# Varying a minibinder against a bacterial glyoxalase-family protein

The target, a bacterial glyoxalase/bleomycin resistance protein/dioxygenase: MIDHVSIKVKDVEQAKAFYEAALAPLGYVKGIEYPGGMQLLVEGEPGDVWVAPLPEGAEAVPTHLALRAADAAAVAAFYEAALAAGGTDNGAPGPRDYHPGYYAAFVYDPEGNNIEAVIHDWSE

The starting minibinder, 72 residues long: DDDGNTTTVTQTLEVGETVTTVATARGRTITLTTTRIGDNTYTQVIEDDRGRRMEDEAVLESDSVTFIFNQR

The site lies mostly on the target's β-strands. Target I32, Y34 and W50 offer a hydrophobic surface, adjoined by the target's P35–G36 loop, while target D3, K8, E43 and D48 supply charges. The binder meets this surface with its own strands and loops.

Every structure and outcome here is a computational prediction, and nothing has been measured experimentally. Each variant is made from the best design so far, called the reference, and compared with it. Residues belong to the binder unless marked as the target's.

## 1. V to Y at position 59

V59, on strand 5, only grazes target E56. With tyrosine there, the variant scores level with the reference and is set aside. Y59 finds no stable partner, and the contacts that rearrange elsewhere bring no net benefit.

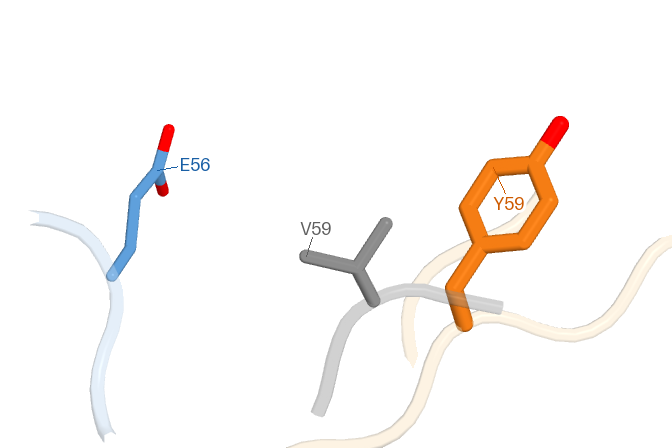
V to Y at position 59 near target E56, with the old side chain gray, the new one orange and target residues blue. Throughout, dashed lines are the polar contacts of just the one model drawn; the text goes by what most predictions agree on, which may be fewer bonds.

## 2. E to Q at position 57

E57, also on strand 5, sits near the like charge of target E56. Neutralizing it is predicted to be harmless but no help, so glutamate stays. Q57 brushes target P53, L54 and P55. Any repulsion between the two acids apparently costs little.

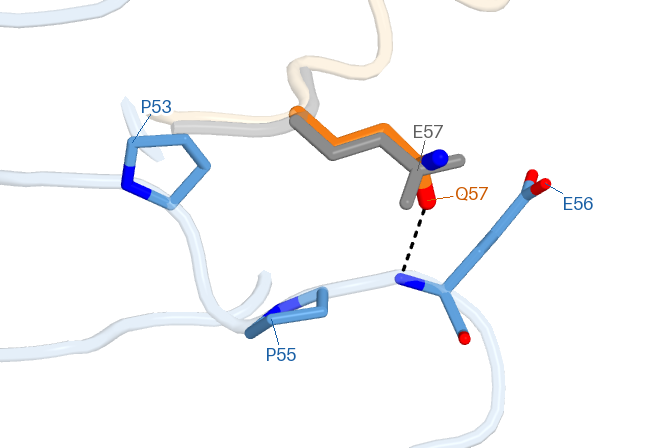
E to Q at position 57, with target P53, P55 and E56.

## 3. Q to V at position 44 and A to I at position 58

On strand 4, Q44 lies against target Y34 and hydrogen-bonds to the backbone of target G36. On strand 5, A58 scarcely reaches target G36 and P53. The pair scores above the reference and replaces it.

The binder shifts: I58 settles on target G36, V44 only skims target Y34, and I46 and F67 gain contact with target I32 and Y34, respectively. A better hydrophobic fit may outweigh the lost hydrogen bond, though neither mutation can be credited alone.

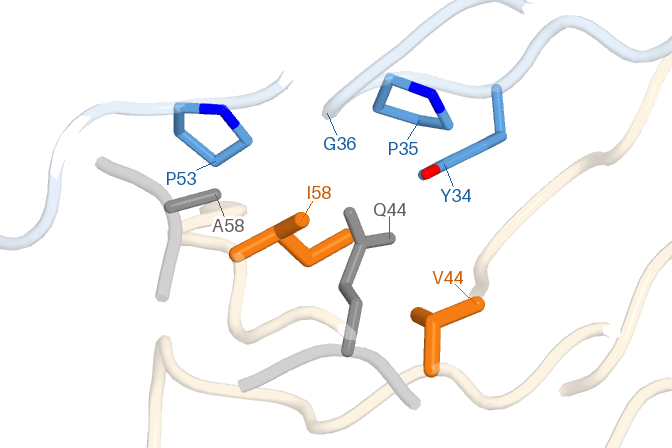
Q to V at position 44 and A to I at position 58, with target Y34, P35, G36 and P53.

## 4. I to Y at position 68

I68, on strand 6, makes a backbone-to-backbone hydrogen bond with target E33. Tyrosine scores about the same and is not kept. It preserves the bond, which needs no particular side chain, and also leans on target E33 to no evident advantage.

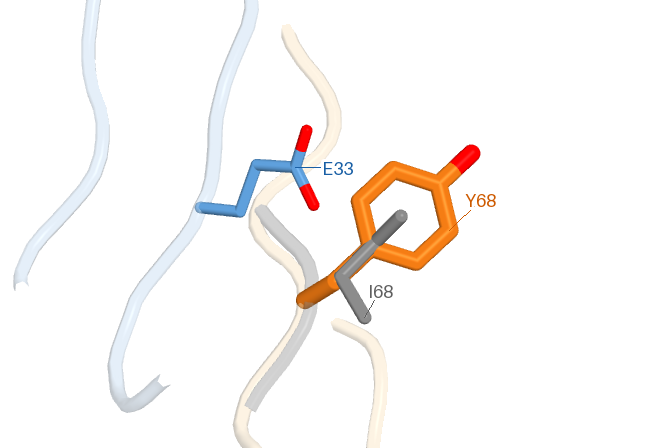
I to Y at position 68, beside target E33.

## 5. F to Y at position 69

F69, on strand 6, rests against target I32. Adding a hydroxyl is predicted to be harmful, and the reference stands. Y69 still meets target I32, but I46 loses that contact and N70 loses its backbone bond to target G31. The polar group may sit poorly in this greasy spot and disturb the adjacent strand pairing.

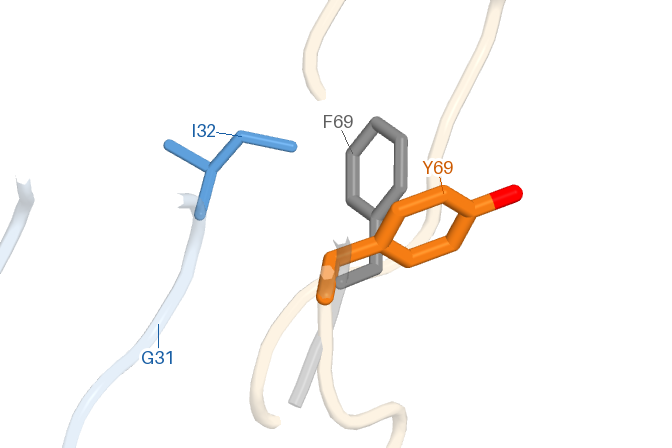
F to Y at position 69, with target G31 and I32.

## 6. R to N at position 52

R52 reaches from strand 5 to form salt bridges with target D3 and D48. The asparagine variant scores on a par with the reference, which is retained. N52 hardly reaches target D3, so either the bridges are dispensable here or new contacts compensate, such as a hydrogen bond from N70 to target E33.

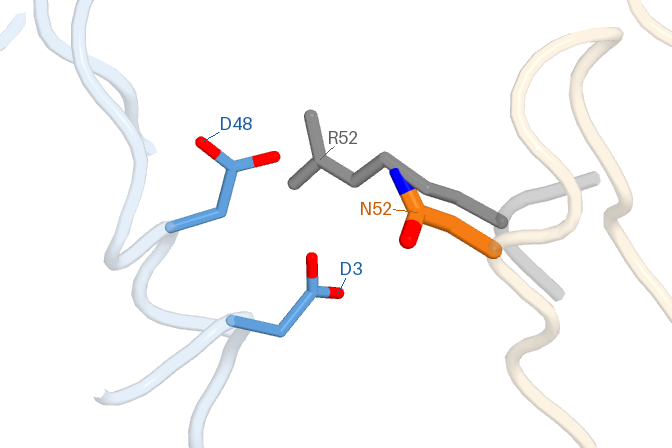
R to N at position 52, with target D3 and D48.

## 7. I to M at position 46 and I to Q at position 58

I46, on strand 4, spans target I32, Y34 and W50, while I58 covers target G36. This variant scores below the reference and is dropped. M46 keeps the same partners, and Q58 even adds contact with target Y34 and a hydrogen bond to the backbone of target G36. The contacts do not explain the decline, though both new side chains are more flexible and may cost more to hold still.

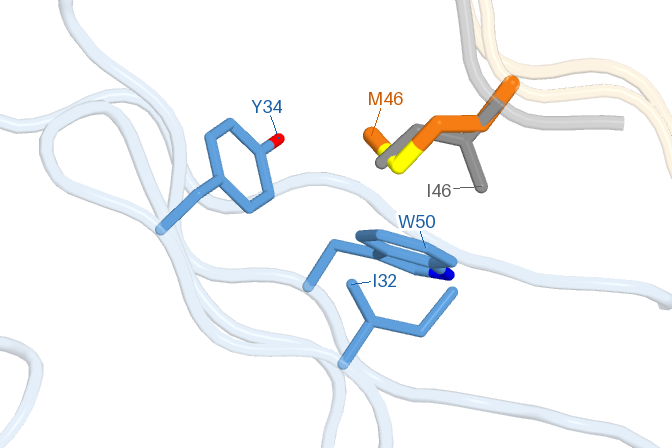
I to M at position 46, with target I32, Y34 and W50.

## 8. R to Y at position 52

R52 pairs with target D3 and D48 in the reference. Tyrosine is predicted to be harmless, without earning a place. Its ring lies against target H4 and W50, and it hydrogen-bonds to target D48 and W50, seemingly an even trade for the salt bridges.

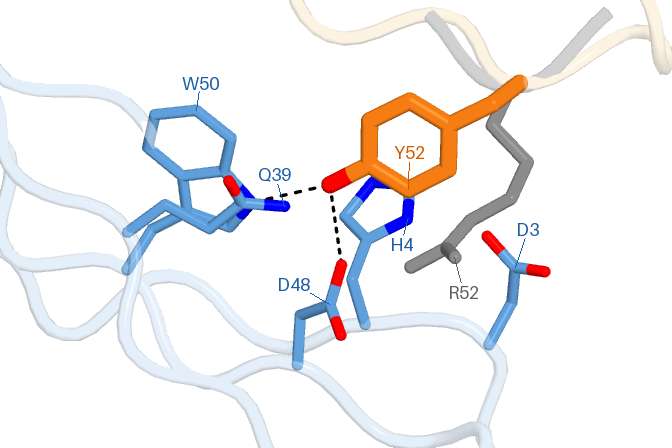
R to Y at position 52, with target D3, H4, Q39, D48 and W50.

## 9. R to H at position 72

The C-terminal R72 has only glancing contact with target V29. Histidine scores much like the reference and is not adopted. H72 makes no lasting contact, suggesting that this terminal side chain contributes little.

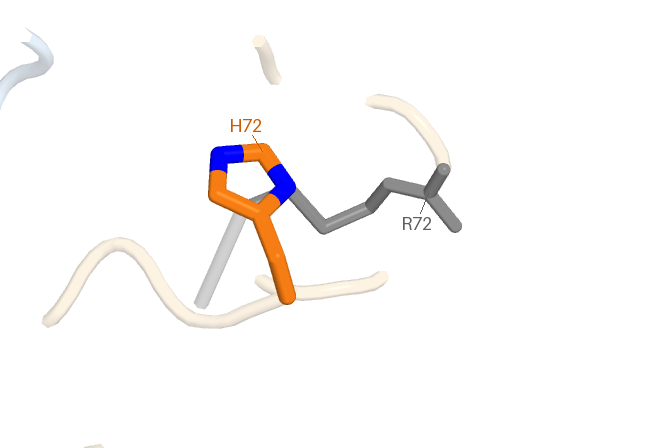
R to H at position 72, with no target residue near enough to draw.

## 10. R to Q at position 26 and I to V at position 46

The loop residue R26 forms a salt bridge with target E43, hydrogen-bonds to the backbone of target K30 and lies along target L41. I46 touches target I32, Y34 and W50. Together the mutations are predicted to be harmful, and both are discarded.

Q26 holds none of arginine's contacts, the shorter V46 misses target Y34, and R52 loses its bridge to target D3. Either mutation could be responsible.

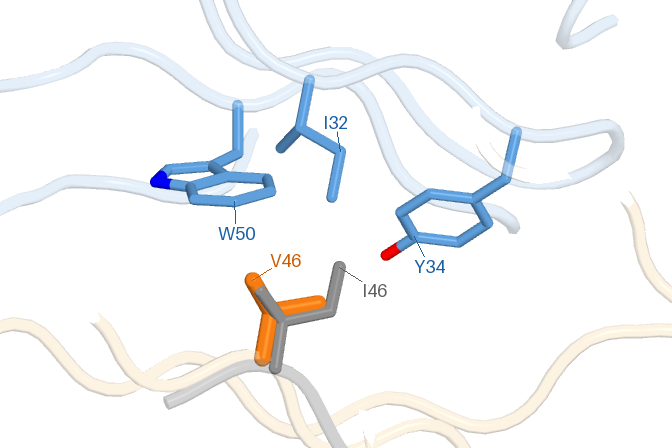
I to V at position 46, with target I32, Y34 and W50.

## 11. R to I at position 26

Here R26, with its links to target K30, L41 and E43, changes alone. The variant scores below the reference, so arginine remains. I26 has no persistent partner, and the bridge from R52 to target D3 disappears again. Isoleucine probably lacks both the reach and the charged tip that this site uses.

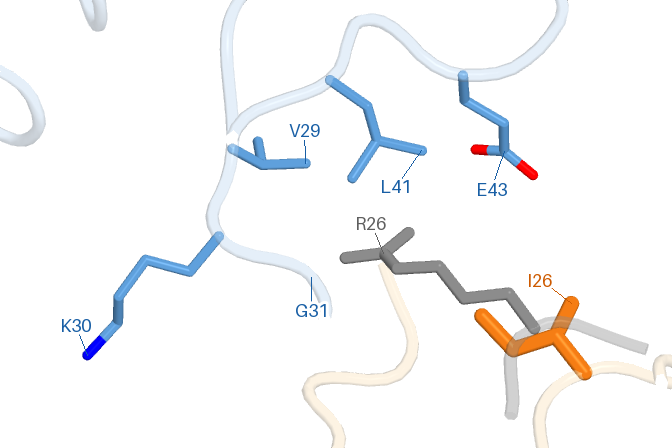
R to I at position 26, with target V29, K30, G31, L41 and E43.

## 12. M to F at position 54

M54, on strand 5, sits against target W50. Phenylalanine is predicted to be helpful, and this variant becomes the reference. F54 touches both target Y34 and W50, while R52 gains a hydrogen bond to the backbone of target D3 and I46 gives up target Y34. A stiffer hydrophobic side chain plausibly fits this aromatic surface better than methionine does.

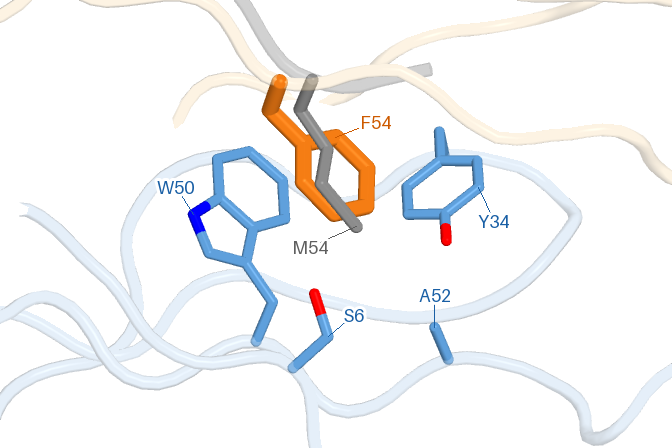
M to F at position 54, with target S6, Y34, W50 and A52.

## 13. D to E at position 56 and F to L at position 69

D56, on strand 5, forms a salt bridge with target K8, hydrogen-bonds to target Y34 and contacts target P53. F69 meets target I32. The combination scores above the reference, and both mutations carry forward.

E56 keeps the bridge and lies across target A52 and P53, leaving target Y34. L69 stays on target I32, now joined by I30, and I46 regains target Y34 as F54 leaves it. The longer acid or the smaller hydrophobe may ease the fit, but their effects cannot be separated.

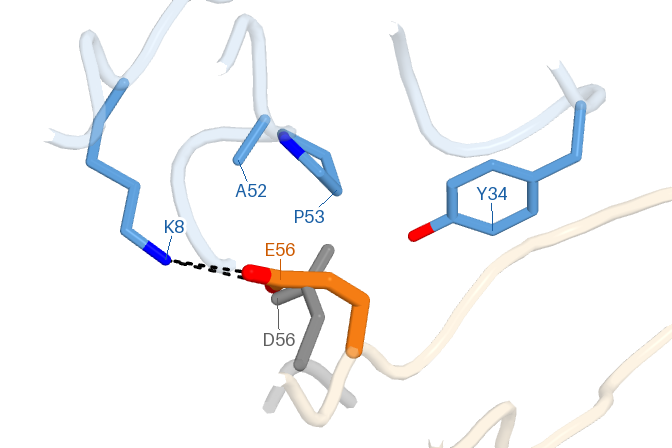
D to E at position 56, with target K8, Y34, A52 and P53.

## 14. R to M at position 26

R26 now runs along target V29, L41 and E43, with its salt bridge and its hydrogen bond to target K30 intact. Methionine scores far below the reference and is rejected. M26 makes no sustained contact, so a long nonpolar chain seems a poor substitute for arginine's charge and hydrogen-bond donors.

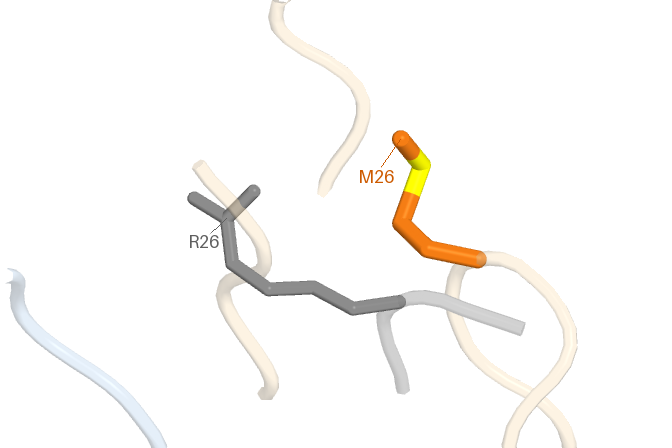
R to M at position 26, with the old binder overlaid on the new pose and no target residue near enough to draw.

## 15. R to K at position 50 and F to I at position 54

The loop residue R50 has no stable target contact in the reference, while F54 touches target H4 and W50. The pair is predicted to be harmless, leaving the reference unchanged. K50 is likewise unengaged, and I54 retains only target W50. Unless the two effects cancel, position 54 does not seem to require an aromatic ring.

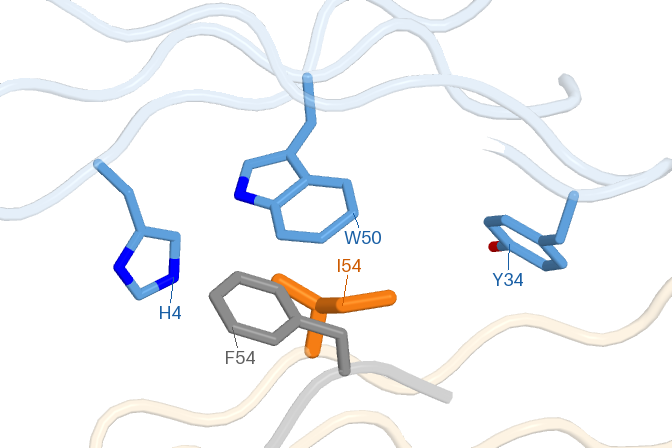
F to I at position 54, with target H4, Y34 and W50.

## 16. R to T at position 52 and F to M at position 67

R52 engages target D3 and D48, and F67, on strand 6, rests on target Y34. The variant scores far below the reference and goes no further. T52 has no regular partner, M67 still meets target Y34, and I30 and V44 lose target I32 and Y34, respectively.

Since asparagine and tyrosine are tolerated at position 52 in an earlier reference, lost salt bridges are an incomplete explanation. Threonine itself, the missing ring at 67, or their combination may be at fault.

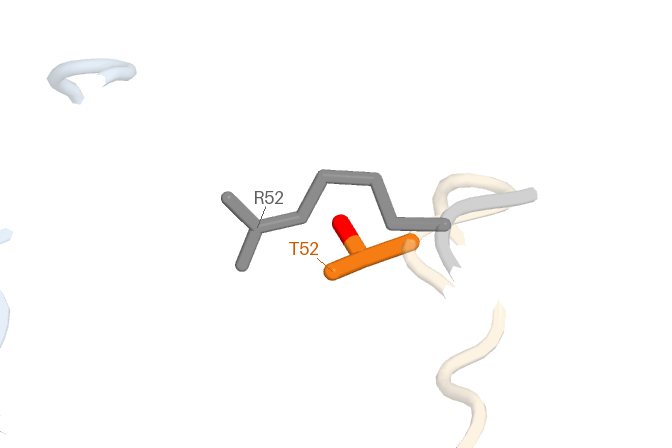
R to T at position 52, with the old binder overlaid on the new pose and no target residue near enough to draw.

## 17. N to S at position 70

N70, on strand 6, touches target K30 and pairs backbone to backbone with target G31. Serine scores even with the reference, so asparagine stays. S70 lets go of target K30 but preserves the hydrogen bonding to target G31, probably the more important interaction.

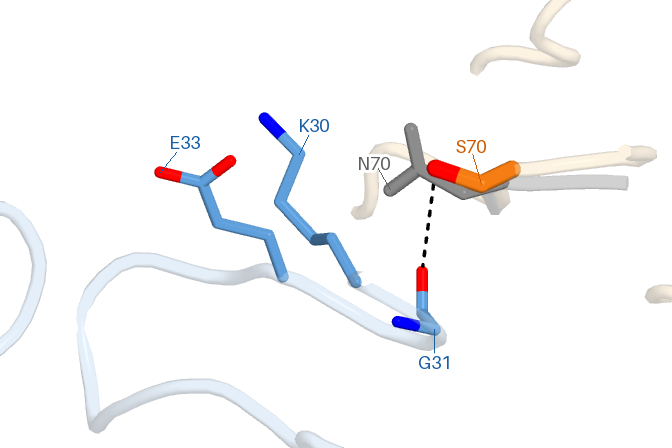
N to S at position 70, with target K30, G31 and E33.

## 18. V to E at position 59 and I to T at position 68

V59 has no settled target contact, and I68 bonds through its backbone to target E33. These mutations are predicted to be harmful together and are not retained. E59 remains unengaged and T68 keeps the bond, so the local contacts offer no explanation. Farther away, R26 loses target V29 and F54 loses target H4, which may reflect an indirect effect.

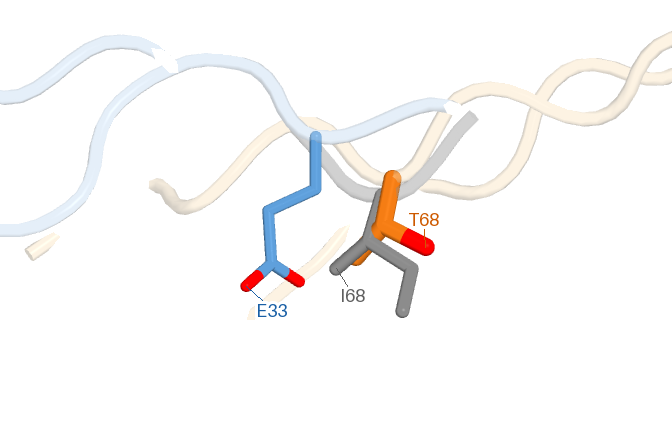
I to T at position 68, beside target E33.

## 19. R to N at position 50

R50 forms a salt bridge with target D3 in the starting design but has no consistent partner in the reference. Asparagine is predicted to be very harmful and is discarded. N50 is also unengaged, yet R26 loses target V29 and K30, and I30 loses target I32. Because the variant carrying lysine is tolerated, positive charge here may help position the binder near the target's acids, although no direct contact establishes this.

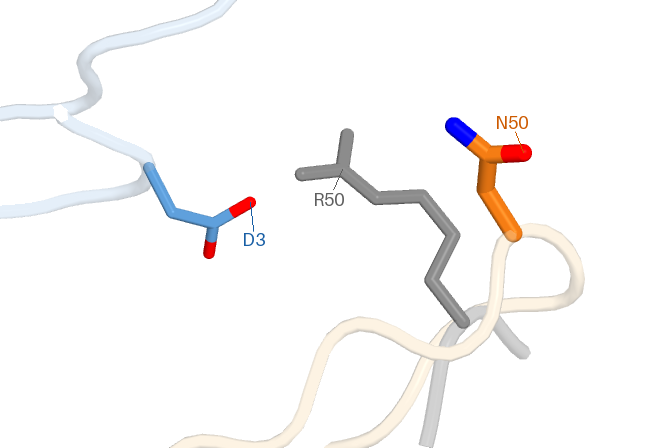
R to N at position 50, near target D3.

## The resulting design and what the target favors

The best design is variant 13, which scores far above the start and carries V44, F54, E56, I58 and L69.

Its sequence: DDDGNTTTVTQTLEVGETVTTVATARGRTITLTTTRIGDNTYTVVIEDDRGRRFEEEIVLESDSVTFILNQR

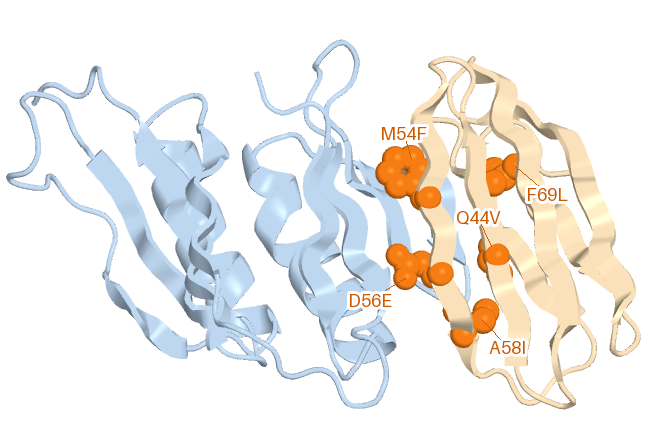
The whole final complex, with the target pale blue, the binder pale orange and side chains that differ from the start as orange spheres.

The predictions favor a hydrophobic center, with I30, V44, I46, F54, F67 and L69 covering target I32, Y34 and W50, and I58, L60 and V65 covering the target's P35–G36 loop. Phenylalanine outranks methionine at position 54, where isoleucine may also serve. Alongside, positions 68 and 70 pair their backbones with target E33 and G31 and accept some side-chain variety.

Around that center, the predictions favor complementary charge: arginine at 26 for target E43 and the backbone of target K30, an acid at 56 for target K8, and a positive residue at 50. R52 meets target D3 and D48, though asparagine and tyrosine score similarly where tested.

The clearest changes to avoid are nonpolar replacements at 26, asparagine at 50 and tyrosine at 69. The combinations M46 with Q58, Q26 with V46, T52 with M67, and E59 with T68 are also predicted to weaken binding, but that evidence applies only to each pair as a whole.